Side-chain swaps in a minibinder against a bacterial KaiB domain-containing protein

The starting design was a 90-residue minibinder modelled against a KaiB domain-containing protein from bacteria.

Target sequence, possibly one domain of the protein: MFQLRLYVAGQTQRSRDAMRDLSALLEATMAGRYSLVIVDVLKEPEQAREYDVFATPTLVKSNPPPVRKVVGNFRDPERVLAGLGMRP

Starting binder: SKAEELVKKLYEAPIDGKIYIIDEEDEKLKKERDKLDLKQMKPFIKILKKWAKENGVNLDKEIKELEKNLDKPKKFLKLLVKVIESLLKQ

The predicted pose of the binder on its target:
Amino acid sequence: MFQLRLYVAGQTQRSRDAMRDLSALLEATMAGRYSLVIVDVLKEPEQAREYDVFATPTLVKSNPPPVRKVVGNFRDPERVLAGLGMRP
Amino acid sequence: SKAEELVKKLYEAPIDGKIYIIDEEDEKLKKERDKLDLKQMKPFIKILKKWAKENGVNLDKEIKELEKNLDKPKKFLKLLVKVIESLLKQ
């Protein structure tokens, strides 16, 4: 079970694109094998400190180790999954 | 709010269409964070100075501390997050 956190800053086009692209890739490749929490740094700014999040969108795999982050966008599913060490 | 608009600008300022994969325990992937950090540190200070002047907010102490840490990306970013947190709680 992979534990994932998606950090966004409010309701922007980048936030919507990130959620759409991430949901599509996770359901296509990792269905039933992940949990996803969405953190809006405007509402919960202190949560950005836990994983040193300084840019949005950022996806954090907090479990299993190692902790990894993908920053920028999620338009390339293979690169996102490989980067996080998440094999289908 | 004006603080929320500032924070959106700060968090989205580093994004340049590229993807960065960061792992603090992997020497190669740790360096990826440094590449991203180097792109964004001076623009953050400029954004904060302009916003503070335009809104009559005194951030002199915070900006001076950030300027002292331009050569320490991890510490700089931790300080920046604390400034963001403070502005959003007001």

The binder's first helix lay across target L42, with binder Y11 nestled against target V41 and V53 through T56, and binder E12 reaching target T12 and R14. A loop led into a short strand, where binder Y20 and I22 made backbone hydrogen bonds with target V71 and K69. The second and fourth helices flanked target F54, and the fourth continued past target R49 and P45.

Every gain, loss or lack of change described here is a computational estimate, and the structures too were computed, not measured. Each candidate was made from the baseline, the best design up to that point, and compared with it.

1. L to D at position 29, with V to D at position 81, was predicted to weaken binding severely. Binder L29 had grazed target R68, and binder V81 had rested against target R49. The candidate could not be placed reliably, so there were no new contacts to interpret. Putting charges in place of two hydrophobic helix residues may have disturbed the fold or the interface, but neither swap could be blamed alone. Both were dropped.

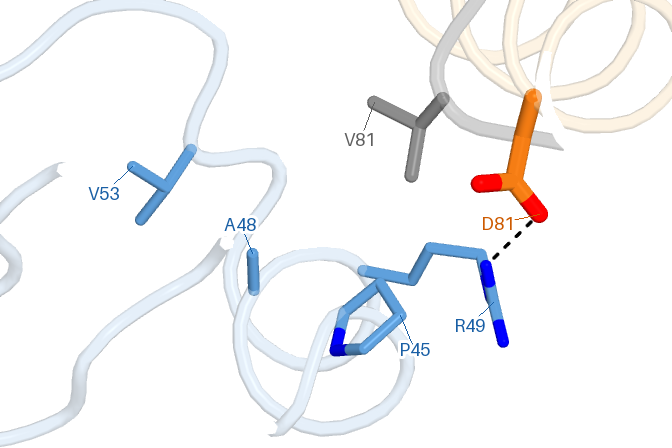
V to D at position 81 near target P45, A48, R49 and V53, with the old side chain gray, the new one orange and target residues blue. In every panel, a dashed line is a polar contact in that particular model; the text follows the consensus of the predictions, so the two can differ.

2. I to T at position 15 was predicted to leave binding about the same. Binder I15, in the loop, had contacted target R14, T56 and G72, whereas the smaller, more polar threonine only brushed target R14. The lost packing apparently counted for little, and the baseline stayed.

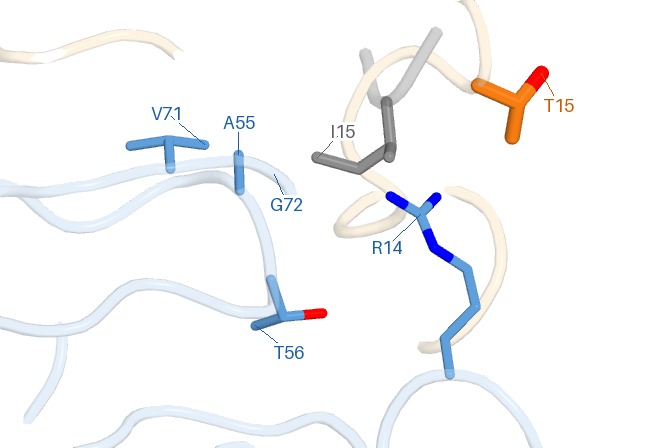
I to T at position 15, beside target R14, T56 and G72.

3. K to I at position 8, with V to I at position 81, was predicted to improve binding. In the first helix, binder I8 kept the lysine's contacts with target T12 and L42 and added A9. In the fourth, binder I81 reached target A48 as well as R49. Each isoleucine thus met a target alanine, suggesting closer hydrophobic packing, although their contributions could not be separated. Both entered the baseline.

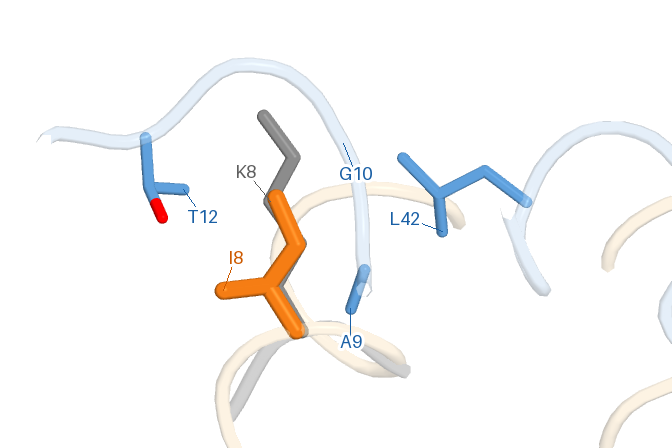
K to I at position 8, with target A9, G10, T12 and L42.

4. K to F at position 78 was expected neither to help nor to hurt. This fourth-helix site traded a faint contact with target D52 for an equally faint one with target R49, so the ring seemed to find little to cover. Lysine was retained.

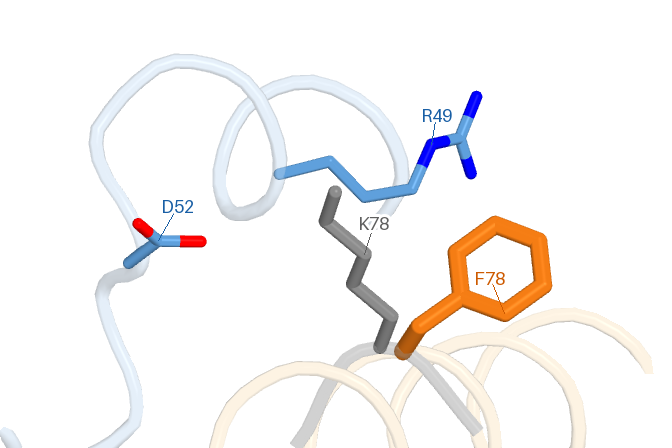
K to F at position 78, near target R49 and D52.

5. L to W at position 77 made no appreciable difference to predicted binding. Both side chains leaned on target F54 from the fourth helix, and the much larger tryptophan found no additional partner. The swap was not kept.

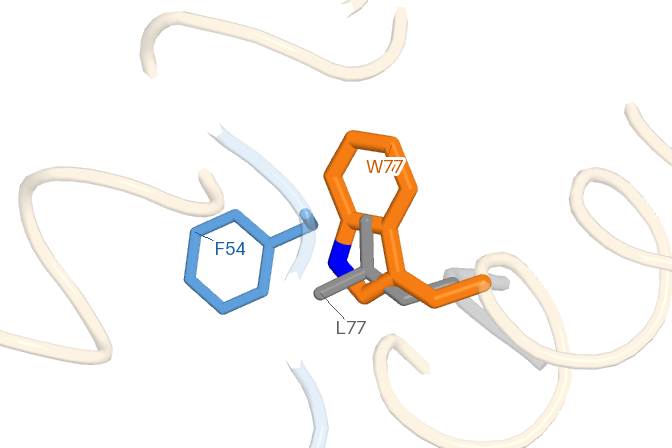
L to W at position 77, next to target F54.

6. With E to Q at position 85, binding was predicted to hold level. The neutral amide stayed against target P45 but gave up the contact with target E46 and the salt bridge to target R49. A new salt bridge between binder K74 and target D52 may have compensated, or the original may have mattered little. The baseline was unchanged.

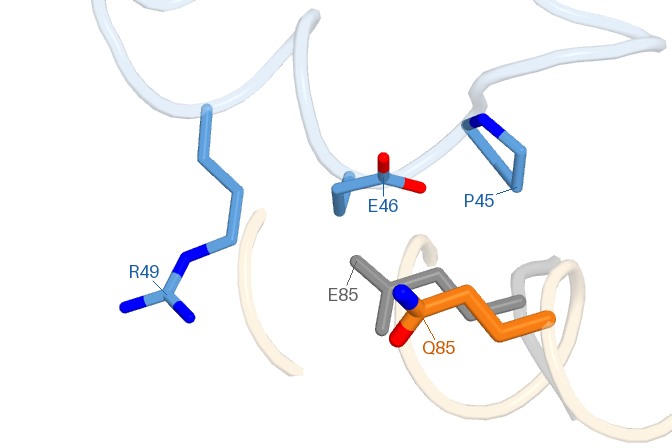
E to Q at position 85, with target P45, E46 and R49.

7. G to D at position 17 was expected to have little effect. In the baseline, this loop glycine only skimmed target N73 and R75. The aspartate version made a backbone hydrogen bond with target N73 but no salt bridge to R75, so the added charge apparently went unused. Glycine stayed.

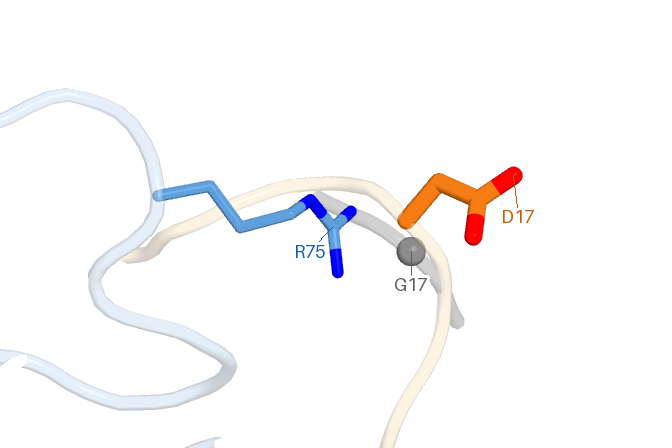
G to D at position 17, near target R75.

8. Y to N at position 11 was predicted to impair binding drastically. Binder Y11 had fitted against target V41, V53, F54, A55 and T56, with hydrogen bonds to the backbone of target V53 and T56. With asparagine, no dependable bound arrangement emerged. The short polar side chain presumably could not fill this largely hydrophobic site, which pointed to the tyrosine as an anchor. The swap was rejected.

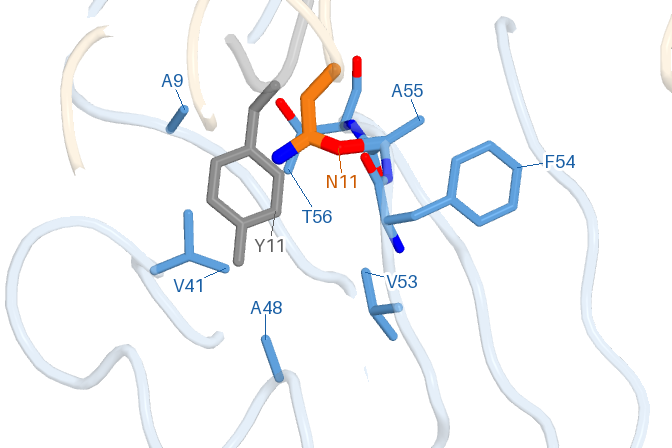
Y to N at position 11, among target V41, V53, F54, A55 and T56.

9. I to Q at position 22, with L to E at position 29, was expected to hurt. The binder shifted: its position 22 paired with the backbone of target V67 instead of K69, and binder Y20 lost its backbone bond to target V71. Binder E29 also lacked the leucine's contact with target R68. Disturbed strand pairing was a plausible cause, though either swap could have triggered it. Neither was kept.

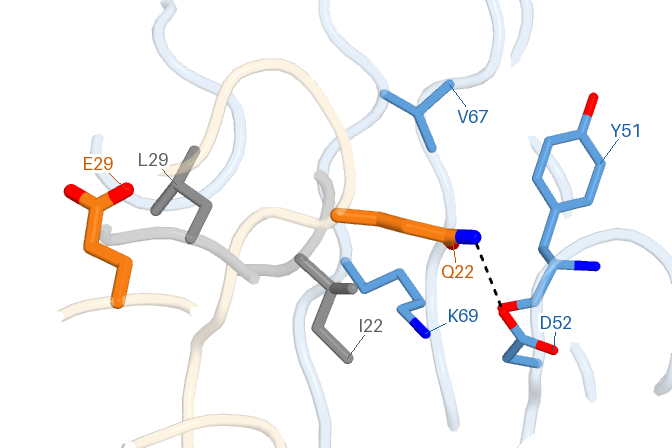
I to Q at position 22 and L to E at position 29, with the old binder laid onto the new pose near target Y51, D52, V67 and K69.

10. I to M at position 15, with I to A at position 81, left predicted binding essentially unchanged. Binder M15 kept the isoleucine's partners and added target V71, while binder A81 held target R49 but lost A48. A gain may have offset a loss, or both may have been minor. The baseline stood.

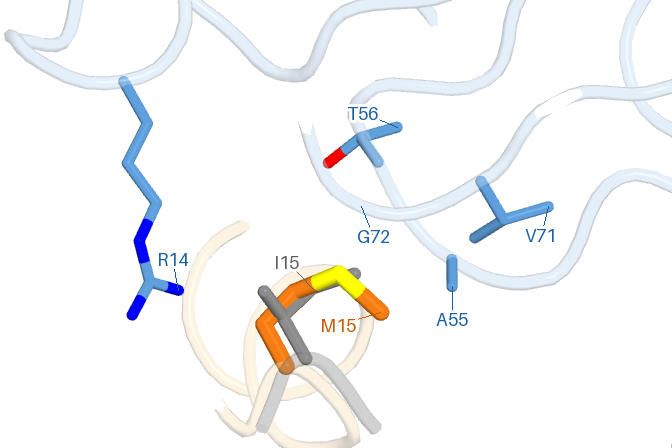
I to M at position 15, beside target R14, T56, V71 and G72.

11. E to K at position 12, with I to K at position 19, was predicted to weaken binding greatly. Binder E12 had made a hydrogen bond to target T12 and a salt bridge with target R14; lysine lost both and set a positive charge beside that arginine. Binder K19 lost the isoleucine's contacts with target N73 and R79, and the whole binder moved. Repulsion from target arginines was a reasonable explanation at either site. Both swaps were discarded.

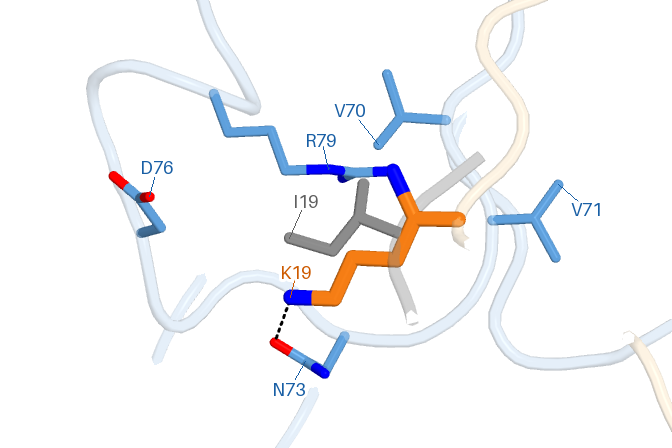
I to K at position 19, near target V70, N73, D76 and R79.

12. D to T at position 37 was predicted to strengthen binding. Old and new side chains alike only grazed target F54 from the second helix. Elsewhere, binder F44 came against target F54, binder K78 formed a salt bridge with target D52, and binder I81 also reached that aspartate. The benefit therefore looked indirect, perhaps because removing a charge let the helices settle differently. This became the baseline.

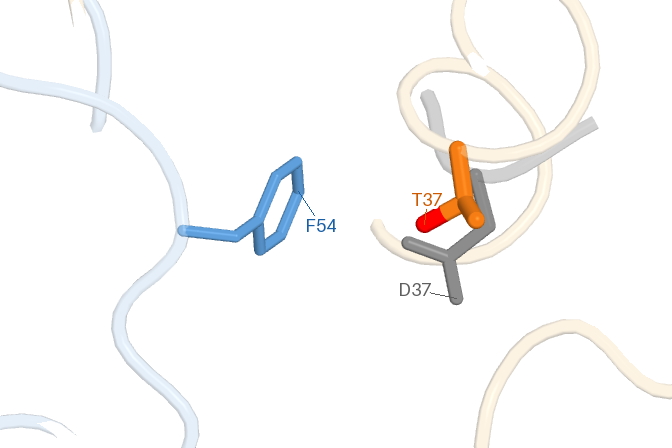
D to T at position 37, near target F54.

13. E to Y at position 85 was expected to be neutral. Tyrosine lay against target P45 and E46, as glutamate had, but removed both the salt bridge to target R49 and the like-charge encounter with target E46. Together with the glutamine result, this suggested that the charge was dispensable. The swap was not adopted.

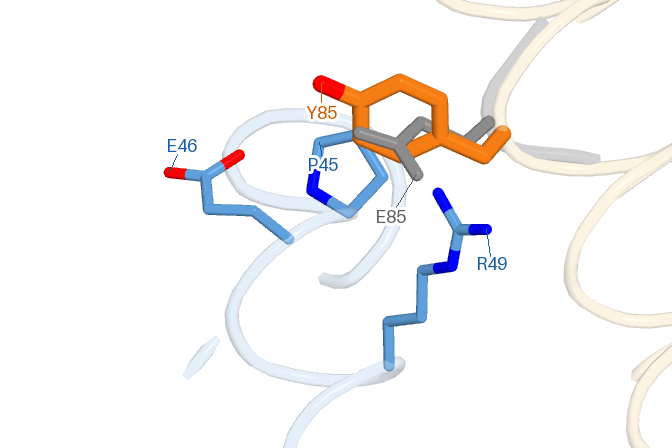
E to Y at position 85, with target P45, E46 and R49.

14. I to L at position 15, with I to M at position 81, was predicted to impair binding. Binder L15 lost target T56, binder M81 lost target D52, and binder F44 left target F54. Both replacements were hydrophobic, so shape may have mattered, but each position had tolerated other changes and the cause remained unresolved. Both isoleucines stayed.

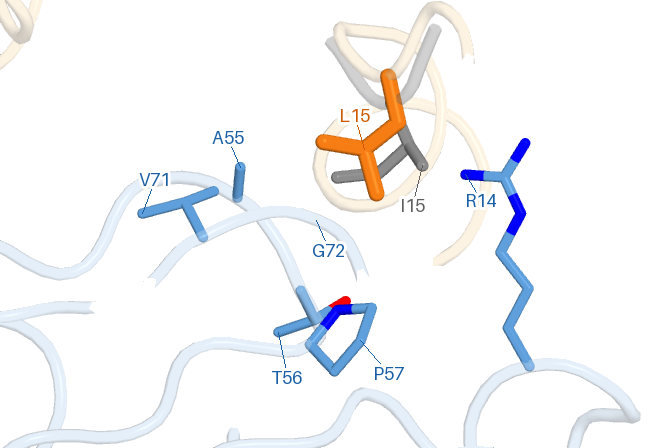
I to L at position 15, beside target R14, T56, P57 and G72.

15. K to F at position 18 was expected to hurt badly. Both loop residues made only glancing contact around target V71 and G72. Binder I21 lost target V70, and the salt bridge from binder K78 to target D52 disappeared, but the contacts did not clearly explain so large a drop. The candidate was set aside.

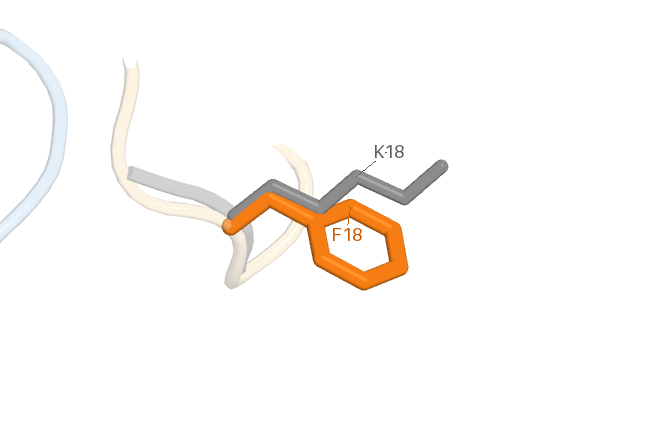
K to F at position 18, with no target residue close enough to be drawn.

16. V to M at position 7, with L to Y at position 77, was predicted to weaken binding. Binder M7 touched target V41 as well as L42, and binder Y77 stayed on target F54. However, binder Y11 lost its packing and hydrogen bond with target V53. Either larger residue might have nudged the anchor, although tryptophan had been tolerated at position 77. Neither swap went forward.

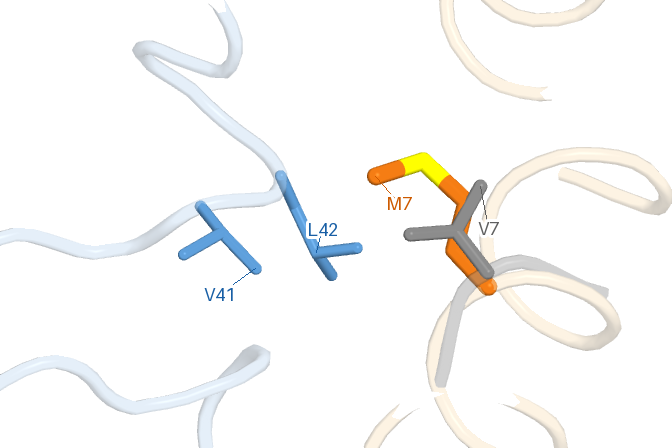
V to M at position 7, with target V41 and L42.

17. L to V at position 77 was predicted to improve binding. Valine kept the contact with target F54 and added target D52, possibly because a shorter side chain let the fourth helix sit closer to that target loop. It was carried forward.

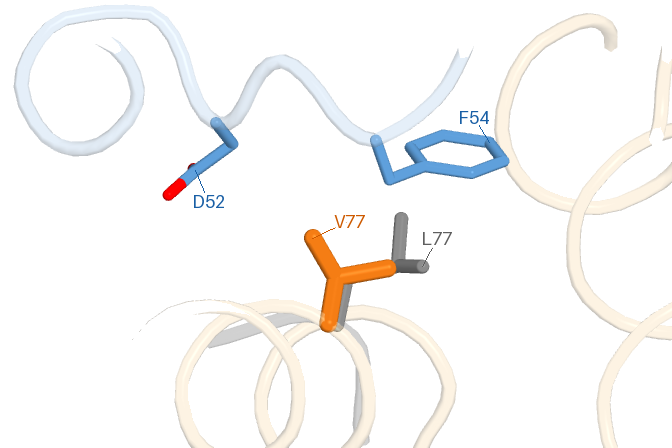
L to V at position 77, with target D52 and F54.

The best design was candidate 17, which combined K to I at position 8, D to T at position 37, L to V at position 77 and V to I at position 81. It was predicted to bind far better than the start, and its interface was modelled with confidence.

Final binder: SKAEELVIKLYEAPIDGKIYIIDEEDEKLKKERDKLTLKQMKPFIKILKKWAKENGVNLDKEIKELEKNLDKPKKFVKLLIKVIESLLKQ

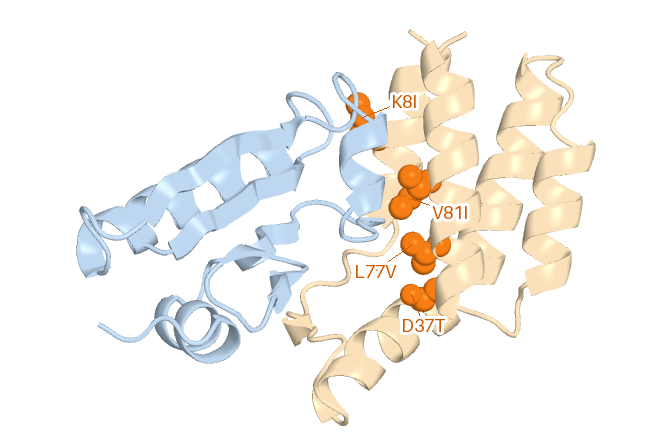
The whole final complex, with the target pale blue, the binder pale orange and side chains that differ from the start as orange spheres.

For this target, the predictions favored tyrosine at binder position 11, filling the site between target V41 and V53 through T56. Around it they favored hydrophobic packing: binder V7, I8 and L88 on target L42, binder I81 on target A48 and R49, and binder L36, F44 and V77 around target F54. The two isoleucines were shown to help only as a pair, whereas compact valine at 77 and uncharged threonine at 37 each gave a predicted gain as single swaps. The favored designs also kept an acid at binder position 12 facing target R14, isoleucine at 19, and backbone pairing from binder Y20 and I22 to target V71 and K69.

Binder positions 15, 17, 78 and 85 accepted some changes without benefit. The predictions argued most directly against a small polar replacement for binder Y11 and against phenylalanine in place of binder K18. Less certainly, because the swaps came in pairs, they disfavored lysines at 12 and 19 near target arginines, acids at 29 and 81, glutamine at 22, and added bulk that might unsettle the anchoring tyrosine.